The target is a 4-oxalocrotonate tautomerase-like domain-containing protein from Pseudomonadota.

Target sequence (residues unprefixed): MPFINVKIAGPTLAIEQICRLQRGLTDLISEAFHQERESTSVLVEQVPTGKWSIAGDIEPVLAHVTATVNAASHAADNKARFIAEAHQLLKLILGDGLPSATYVVVNELPDDSWGYGGITLEHRAKSAHLGTA

Starting antibody Fv (H: heavy, L: light, each numbered sequentially): VH: EVQLVESGGGLVQPGGSLRLSCAASGFTVSDSDMSWVRQAPGKGLEWVSVIFSEGRIQYADSVKGRFTISRHNSKNTLYLQMNSLRAEDTAVYYCARERNRNTVWGQGTTVTVSS VL: DIVMTQSPSFLSASVGDRVTITCRASQGVIIFLAWYQQKPGKAPKLLIYAADELGSGVPSRFSGSGSGTEFTLTISSLQPEDFATYYCQQNRISYGFTFGQGTKLEIK

Backbone model:
Amino acid sequence: MPFINVKIAGPTLAIEQICRLQRGLTDLISEAFHQERESTSVLVEQVPTGKWSIAGDIEPVLAHVTATVNAASHAADNKARFIAEAHQLLKLILGDGLPSATYVVVNELPDDSWGYGGITLEHRAKSAHLGTA
Amino acid sequence: EVQLVESGGGLVQPGGSLRLSCAASGFTVSDSDMSWVRQAPGKGLEWVSVIFSEGRIQYADSVKGRFTISRHNSKNTLYLQMNSLRAEDTAVYYCARERNRNTVWGQGTTVTVSS
Amino acid sequence: DIVMTQSPSFLSASVGDRVTITCRASQGVIIFLAWYQQKPGKAPKLLIYAADELGSGVPSRFSGSGSGTEFTLTISSLQPEDFATYYCQQNRISYGFTFGQGTKLEIK
Repeated sequence: MPFINVKIAGPTLAIEQICRLQRGLTDLISEAFHQERESTSVLVEQVPTGKWSIAGDIEPVLAHVTATVNAASHAADNKARFIAEAHQLLKLILGDGLPSATYVVVNELPDDSWGYGGITLEHRAKSAHLGTA
Repeated sequence: EVQLVESGGGLVQPGGSLRLSCAASGFTVSDSDMSWVRQAPGKGLEWVSVIFSEGRIQYADSVKGRFTISRHNSKNTLYLQMNSLRAEDTAVYYCARERNRNTVWGQGTTVTVSS
Repeated sequence: DIVMTQSPSFLSASVGDRVTITCRASQGVIIFLAWYQQKPGKAPKLLIYAADELGSGVPSRFSGSGSGTEFTLTISSLQPEDFATYYCQQNRISYGFTFGQGTKLEIK
């Protein structure tokens, strides 16, 4: 159920590097927020150099991660762990030239504000509590 | 040229204290993740502690509460304060700059804890 | 702490041999795994980072593979200077930086 969007500017990543990033982020979000791997979606986007700045300057390598999860009782330590380890993964794949002003964002949405398969998380939670038994 | 030089090792009695130093050149200590790793005589490598560039600190369970990692930015030096020393703390202590492809280690300083 | 277990602990091989050393983690470390070489009386030298990337100045006969809990270091054709002790290290920053027990590689 989580959705992760990664934006990268700089060198074009090989398909193998994209796969390592997608698999790594899937593992990290599953562990941090106890999410199902089977419903984790990771999109990696290449952004053209020159449309992205830090302090008004163009950088040779840039990244941004937005992870959308449900607004459950996620501990602050779990969010901090995801942010730290996602940044570590970005540095491993993109190199040590990745700026410190690289943001990893955790968006926690109410269960009635998003869903999958055309059904809100709120509706899925209500159906699960009712059960078929 | 990145270089790390450890010092402050020596002979100390159980229960005693030592402070190790790691002088860095060729880079700024506060801009890097820095670690201490030890190796007992004839044994393998054992991670001791890390201080991340942003200031977060971690310790191995075997040294928590007894050892303190720190840095002095104007002196460009990493420290390990070791208190309540035990015989099992006897080792060569290395400092390292954690930088993926470009990770570099010092040559180590020897600590012997013996009565 | 994450426990790292290497296999074998000791290996005897000849110059020119292909050598494989394995490393198992007690829990997943993704690709946060490094391999080090250490010769007697010397500091460890980085060989592999991120499970499969070569460190600076490391010969291409060294390679790494694996992810999660199972990792392998391979030396495709042993050279005389490769007789050393080899360590894996997980370096997943939330879990400290723990090492395997080491693998001593000796000349046959």

All structures and outcomes here were computed rather than measured, so read them as plausible but untested predictions.

## Variant 1: H:R99K, L:A51Y

H:R99K in CDR-H3 and L:A51Y in CDR-L2 left predicted affinity about level, so the starting design remained the template. Lysine lay against target D96 as arginine had, and added a salt bridge. At L:51, tyrosine only grazed target R20, just like alanine, so the larger ring found little to do.

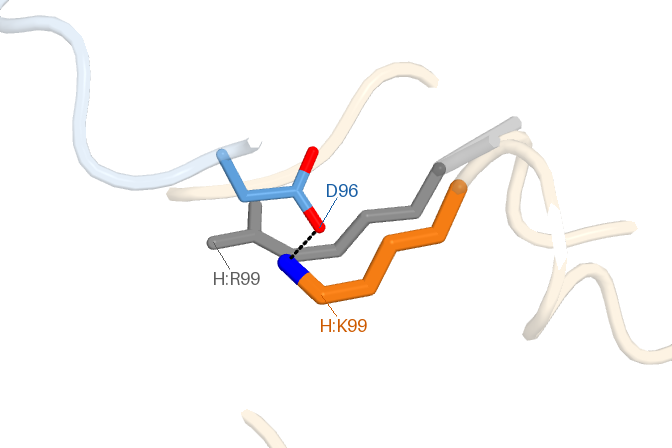
H:R99K beside target D96, with the old side chain gray, the new one orange and the target blue. Dashes in these pictures mark polar contacts in a single prediction; the text counts only contacts that most of the models share.

## Variant 2: H:S53K, H:Q58N, L:N91K

With H:S53K and H:Q58N in CDR-H2 and L:N91K in CDR-L3, predicted affinity rose, and this became the template. H:S53 had no lasting contact, whereas the longer lysine hydrogen-bonded to the backbone of target D96 and L98. Nearby, H:D33 and H:E54 gained salt bridges to target K91, and H:E54 bonded to target H87, though H:N100 lost a hydrogen bond to D96.

H:58 stayed out of contact, and L:91 kept its backbone bond to target Q88. The new heavy-chain network is a plausible explanation, but none of the three changes was tested alone.

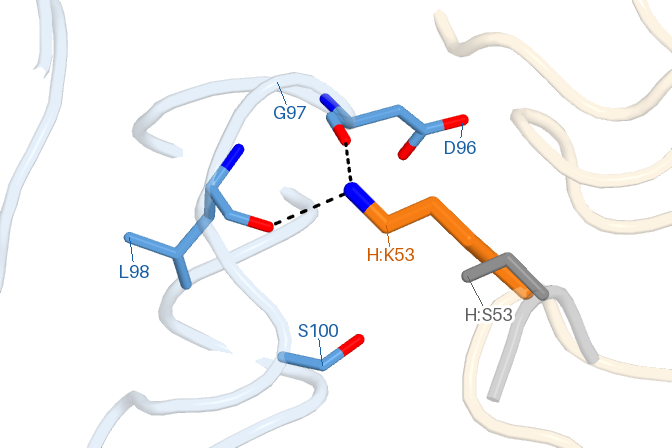
H:S53K near target D96, G97, L98 and S100, with the old binder laid onto the new pose.

## Variant 3: H:R99P, L:I31E, L:F32M

Combining H:R99P with the CDR-L1 changes L:I31E and L:F32M came out behind in the prediction. Glutamate exchanged isoleucine's packing, including that on target L89 and L92, for salt bridges to R20 and R23. Methionine kept Q88 and L89 but also let go of L92. Proline hardly reached D96, and its neighbor H:N100 lost its bonds to the target backbone. Either thinner cover of the leucines or a disturbed CDR-H3 could be responsible.

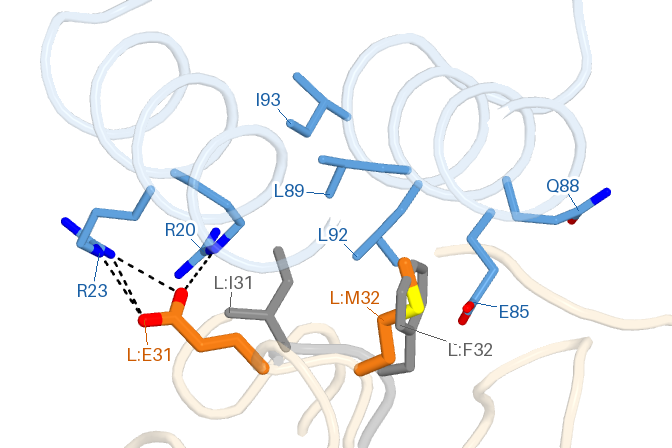
L:F32M and L:I31E with target R20, R23, Q88, L89 and L92.

## Variant 4: L:Y49L, L:I93F

Predicted affinity fell with L:Y49L in the framework and L:I93F in CDR-L3. Both residues at L:49 merely brushed target L92. L:I93 had fitted against A84, E85 and Q88 on a target helix, while phenylalanine retained only the backbone hydrogen bond to Q88. A flat ring may fit this spot less well than a compact, branched side chain.

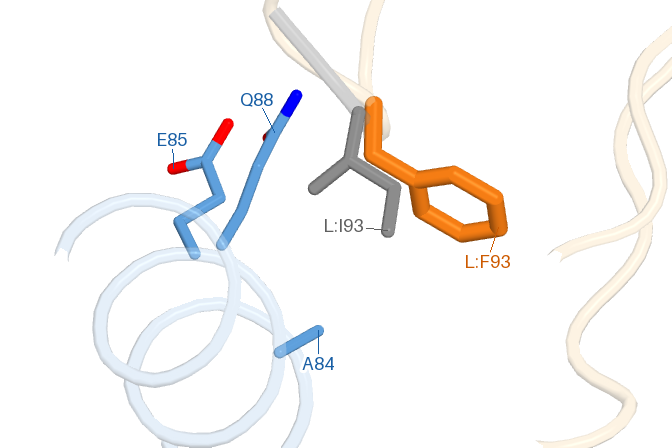
L:I93F beside target A84, E85 and Q88.

## Variant 5: H:N100L, L:I31T

The pair H:N100L and L:I31T was expected to hurt binding. In CDR-H3, asparagine had hydrogen-bonded to the backbone of target K91 and L92, near the end of a helix. Leucine's side chain cannot do that, although it rested on L92, G95 and D96 and its backbone bonded to D96. Threonine kept R20 but lost target L89 and L92. H:D33 and H:K53 also lost their polar links, leaving several possible causes.

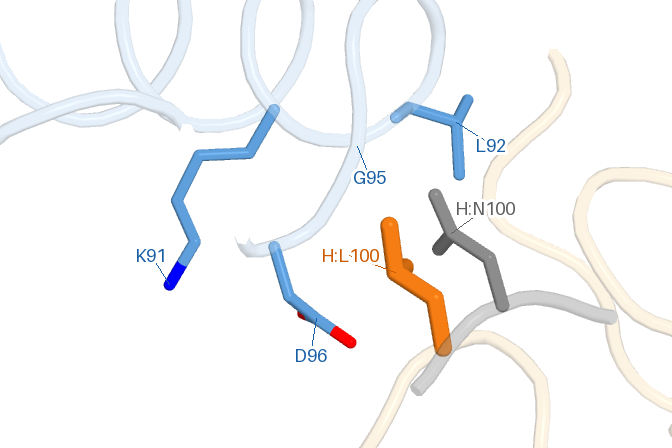
H:N100L among target K91, L92, G95 and D96.

## Variant 6: H:E54Q, L:D52R

H:E54Q in CDR-H2 and L:D52R in CDR-L2 made little difference to predicted affinity. Glutamine gave up glutamate's contacts with target H87, K91 and S100, and H:K53 lost its bonds to the target backbone. Arginine packed against target R20, putting like charges together where there had been a salt bridge. The contacts do not explain the tie, which cautions against treating these polar links as essential.

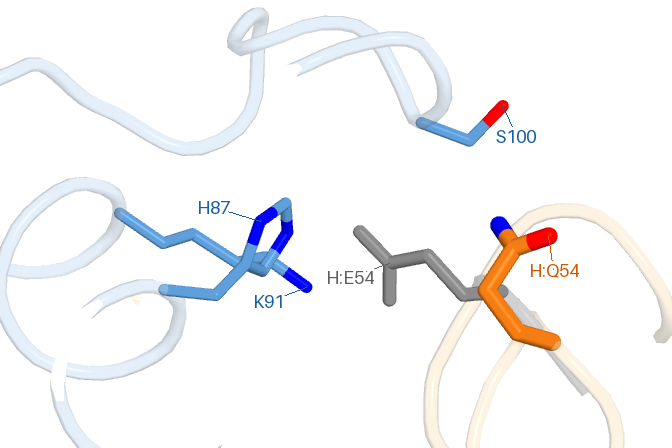
H:E54Q with target H87, K91 and S100.

## Variant 7: L:F32Y, L:Y49I, L:I93H

L:F32Y, L:Y49I and L:I93H together made predicted affinity fall sharply. Tyrosine preserved phenylalanine's packing and added a hydrogen bond to the backbone of target E85. Histidine added one to Q88 but no longer lay on A84 and E85, and L:49 lost its faint touch on L92. Several CDR-H2 hydrogen bonds disappeared too. Burying polar groups costs them their bonds to water, and the new bonds may not have repaid that.

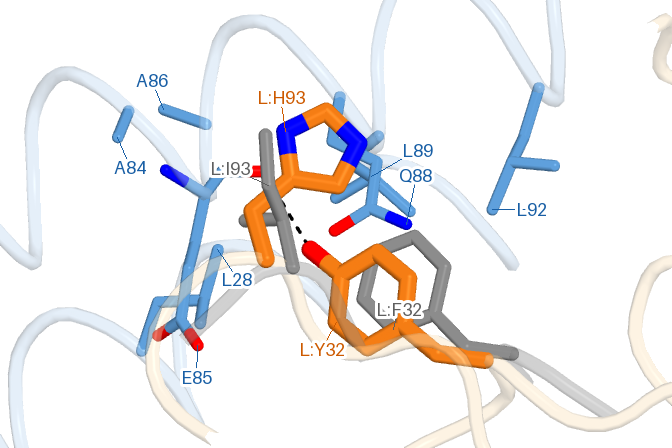
L:F32Y and L:I93H with target A84, E85, Q88, L89 and L92.

## Variant 8: L:I31E, L:A50Y, L:D52W

The variant carrying L:I31E, L:A50Y and L:D52W tied with the template in the prediction. Glutamate again traded leucine packing for salt bridges to target R20 and R23. This time, tyrosine at L:50 in CDR-L2 spread over R20, L89, L92 and I93, where alanine had packed only against L92. Tryptophan leaned on R20 in place of aspartate's salt bridge. The tyrosine may have made up for the hydrophobic cover lost at L:31.

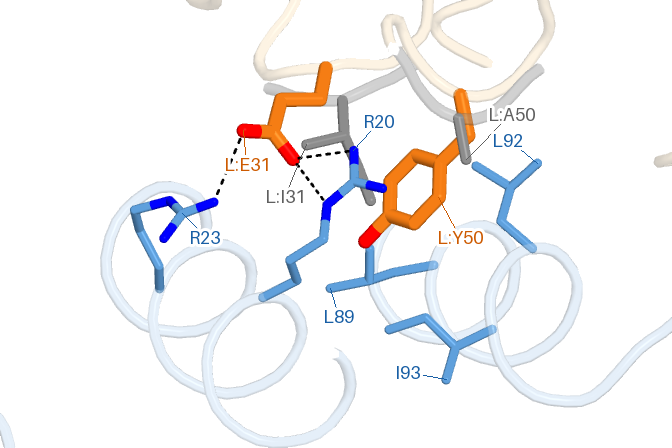
L:A50Y and L:I31E with target R20, R23, L89, L92 and I93.

## Variant 9: H:R99G, L:R92S

H:R99G with L:R92S came out far behind in the prediction. L:R92 in CDR-L3 had formed salt bridges with target E31 and E85, whereas the short, neutral serine managed only a hydrogen bond to E85. Glycine removed the contact between H:99 and target D96 and may have loosened the loop. H:D33, H:K53 and H:E54 lost polar contacts as well. Withdrawing positive charge from two acidic sites was probably costly.

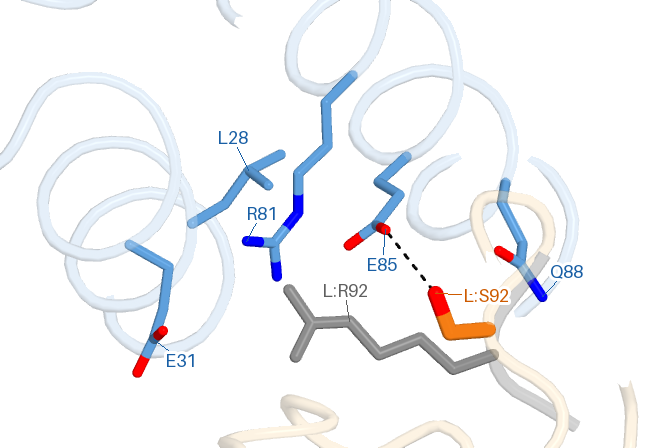
L:R92S near target L28, E31, R81, E85 and Q88.

## Variant 10: H:F52T, H:N102D

H:F52T in CDR-H2 with H:N102D in CDR-H3 came out ahead in the prediction, and both were carried forward in the template. Their own contacts do not say why: H:52 only skimmed target K91 before and after, and H:102 never held a steady contact. Elsewhere, H:N100 gained packing and a backbone hydrogen bond with target D96, while L:I93 lost its packing on E85. An indirect effect on loop shape is possible.

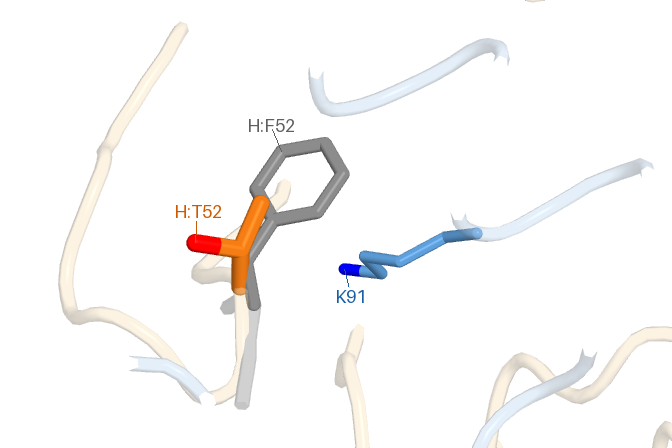
H:F52T beside target K91.

## Variant 11: H:R56H, L:I31V

Predicted affinity held steady with H:R56H and L:I31V. In CDR-H2, histidine scarcely reached target A84, on which arginine had rested. Valine, one carbon smaller than isoleucine, kept R20 but lost target L89 and L92. That packing seemed dispensable here, perhaps because L:F32 still covered both leucines.

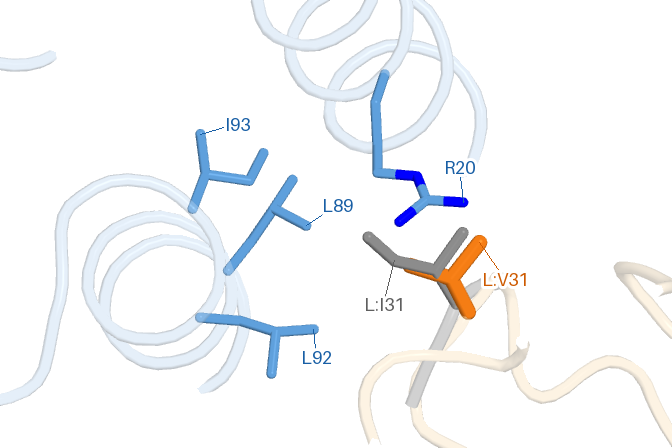
L:I31V with target R20, L89, L92 and I93.

## Variant 12: H:D33S, L:I30Y, L:R92M

Taken together, H:D33S, L:I30Y and L:R92M were expected to hurt. Serine removed the CDR-H1 salt bridge to target K91. Methionine touched E85 but could not replace arginine's bridges to E31 and E85, and H:R99 lost its bridge to D96. At L:30, isoleucine had lain on D27 and L28; tyrosine reached R23, G24, D27 and L89 and bonded to the backbone of R20 and G24. That wider footprint apparently did not offset the missing charge pairs.

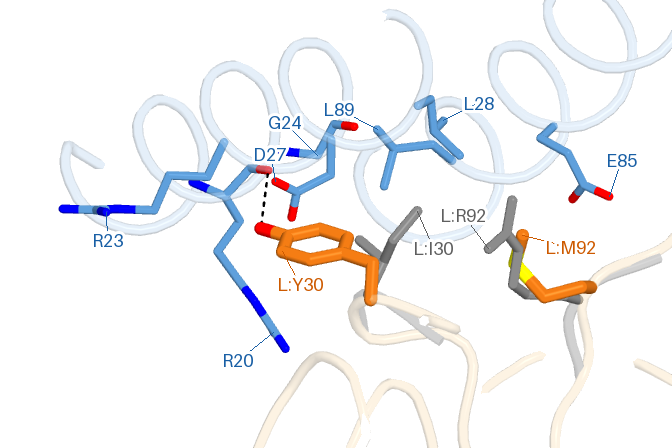
L:I30Y and L:R92M with target R20, R23, G24, D27, L28, E85 and L89.

## Variant 13: H:S32N, H:N100V, L:E53L

H:S32N, H:N100V and L:E53L had no clear effect on predicted affinity. H:32 in CDR-H1 remained out of contact. Valine lost asparagine's hydrogen bonds to the backbone of target K91 and L92, but packed along K91, L92, G95 and D96 and kept the backbone bond to D96. In CDR-L2, leucine replaced a salt bridge to R20 with packing, and L:A50 lost its bond to that arginine. Nonpolar contact may have roughly balanced the polar losses.

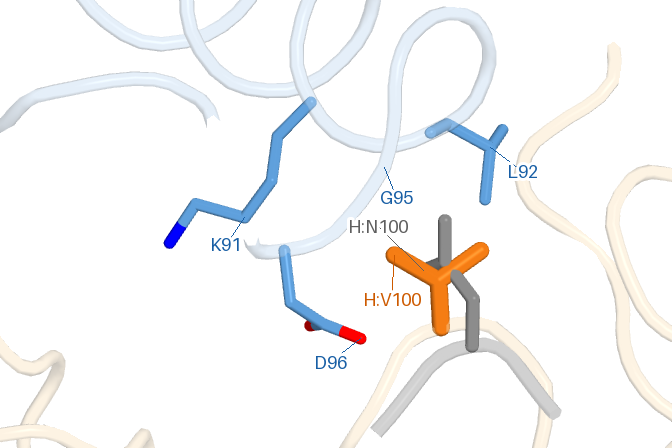
H:N100V among target K91, L92, G95 and D96.

## Variant 14: H:T52I, L:F97Y

The prediction put H:T52I plus L:F97Y level with the template. Isoleucine lost threonine's marginal contact with target K91, and either ring at L:97 in CDR-L3 only brushed Q88. Hydrogen bonds shifted elsewhere: H:E54 switched from target H87 to S100, L:S94 gained a backbone bond to E85, and H:K53 released D96 and L98. As in variant 6, the H:K53 bonds went without an evident net cost.

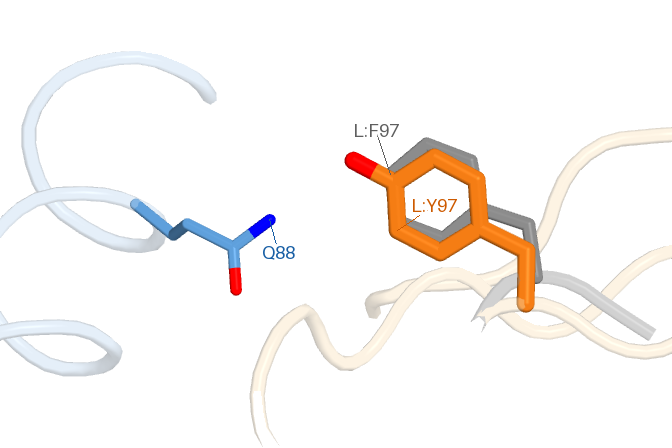
L:F97Y beside target Q88.

## Variant 15: L:Y49G, L:F97Y

Pairing L:Y49G with L:F97Y left predicted affinity essentially unchanged. Glycine removed a glancing contact with target L92, and L:97 again stayed at the fringe of Q88. L:S94 gained the same backbone bond to E85, while H:K53 and H:N100 lost bonds to the target backbone. Tolerating the loss of the whole L:49 ring suggests that the accompanying changes mattered more in variants 4 and 7.

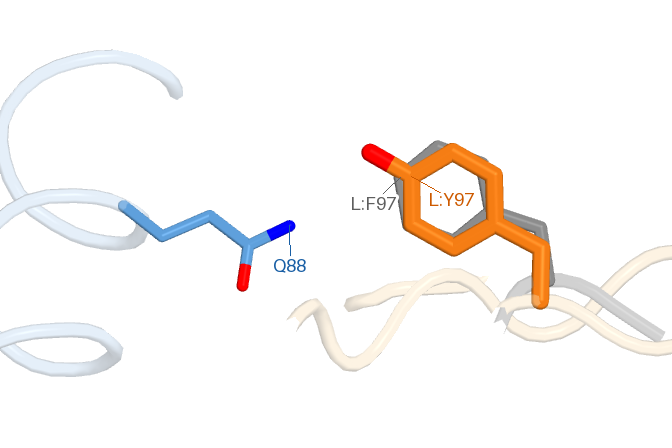
L:F97Y and target Q88 in this variant.

## Variant 16: H:N100D, L:F97L

With H:N100D and L:F97L, predicted affinity fell. Aspartate is nearly the same shape as asparagine, but its charged side chain cannot donate hydrogen bonds to backbone carbonyls. The bonds and packing around target K91, L92 and D96 vanished, leaving a negative charge near D96. Leucine at L:97 lost only a slight touch on Q88, so H:N100D is the likelier cause, though it was not isolated.

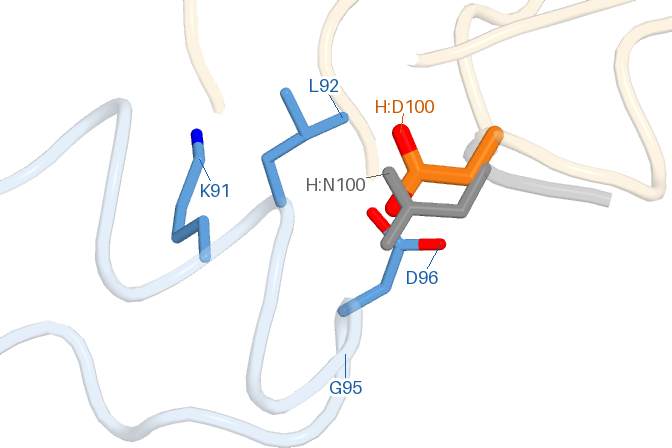
H:N100D among target K91, L92, G95 and D96.

## Variant 17: H:E54V, H:N100R, L:F32N

H:E54V, H:N100R and L:F32N finished far behind the template in the prediction. Valine lost glutamate's hold on target H87 and K91. Arginine bonded to the backbone of L92 and I93 rather than K91 and L92. At L:32, the small, polar asparagine made only faint contacts where phenylalanine had covered Q88, L89 and L92. Since variant 6 tolerated losing the H:E54 contacts, the missing ring is a reasonable suspect, though the bulky arginine may have contributed.

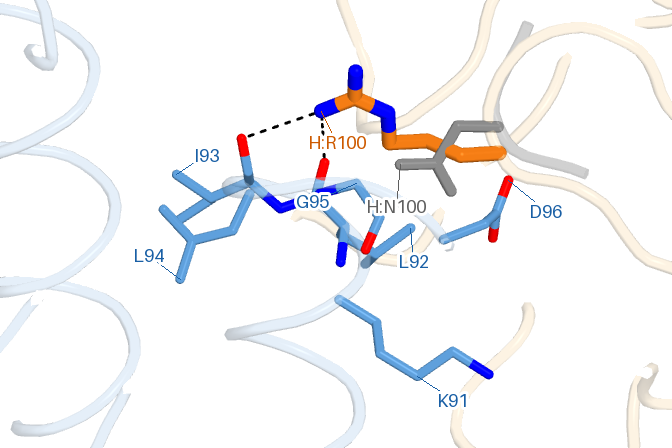
H:N100R with target K91, L92, I93, L94, G95 and D96.

## The resulting design

The best design overall was variant 10, carrying H:F52T, H:S53K, H:Q58N, H:N102D and L:N91K. It came out far ahead of the start in the prediction, with a confidently modelled interface.

Final sequence: VH: EVQLVESGGGLVQPGGSLRLSCAASGFTVSDSDMSWVRQAPGKGLEWVSVITKEGRINYADSVKGRFTISRHNSKNTLYLQMNSLRAEDTAVYYCARERNRDTVWGQGTTVTVSS VL: DIVMTQSPSFLSASVGDRVTITCRASQGVIIFLAWYQQKPGKAPKLLIYAADELGSGVPSRFSGSGSGTEFTLTISSLQPEDFATYYCQQKRISYGFTFGQGTKLEIK

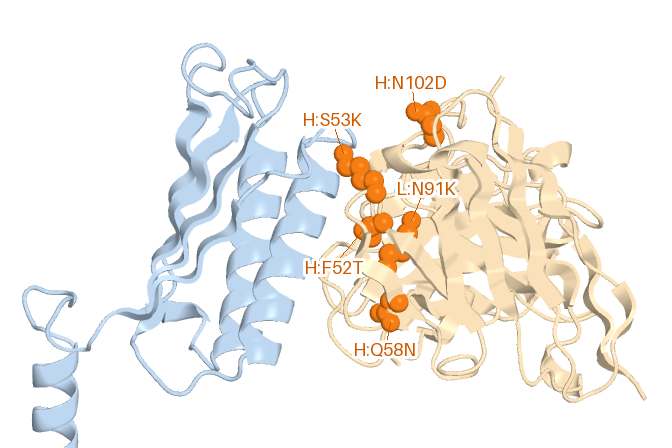
The final complex, with the target pale blue, the binder pale orange and side chains that differ from the start as orange spheres.

## What this target wants from a binder

The predictions favored nonpolar side chains against the target helix bearing A84, Q88, L89 and L92: phenylalanine at L:32 and isoleucine at L:93. Beside them, they favored arginine at L:92, pairing with target E31 and E85. Every variant that replaced one of these three fell behind, although always alongside other changes.

Where that helix runs into the D96 loop, the predictions favored a compact, neutral residue at H:100. Asparagine bonded to the target backbone and valine was tolerated, whereas variants with leucine, aspartate or arginine lost ground. Next door, H:99 did best with arginine or lysine facing D96.

The favored heavy chain also placed H:K53 against the target loop's backbone and the acids H:D33 and H:E54 around target K91, though the H:K53 and H:E54 contacts could be lost without a net penalty. The five retained changes are best kept in their two tested groups, since none was isolated. Around target R20, positions L:31, L:52 and L:53 accepted varied chemistry.

The predictions argued against polar replacements at L:32, rings at L:93, negative charge at H:100 and removing the positive charges that face the target's acids. They also gave no reason to chase extra hydrogen bonds at the expense of the central packing and charge pairs.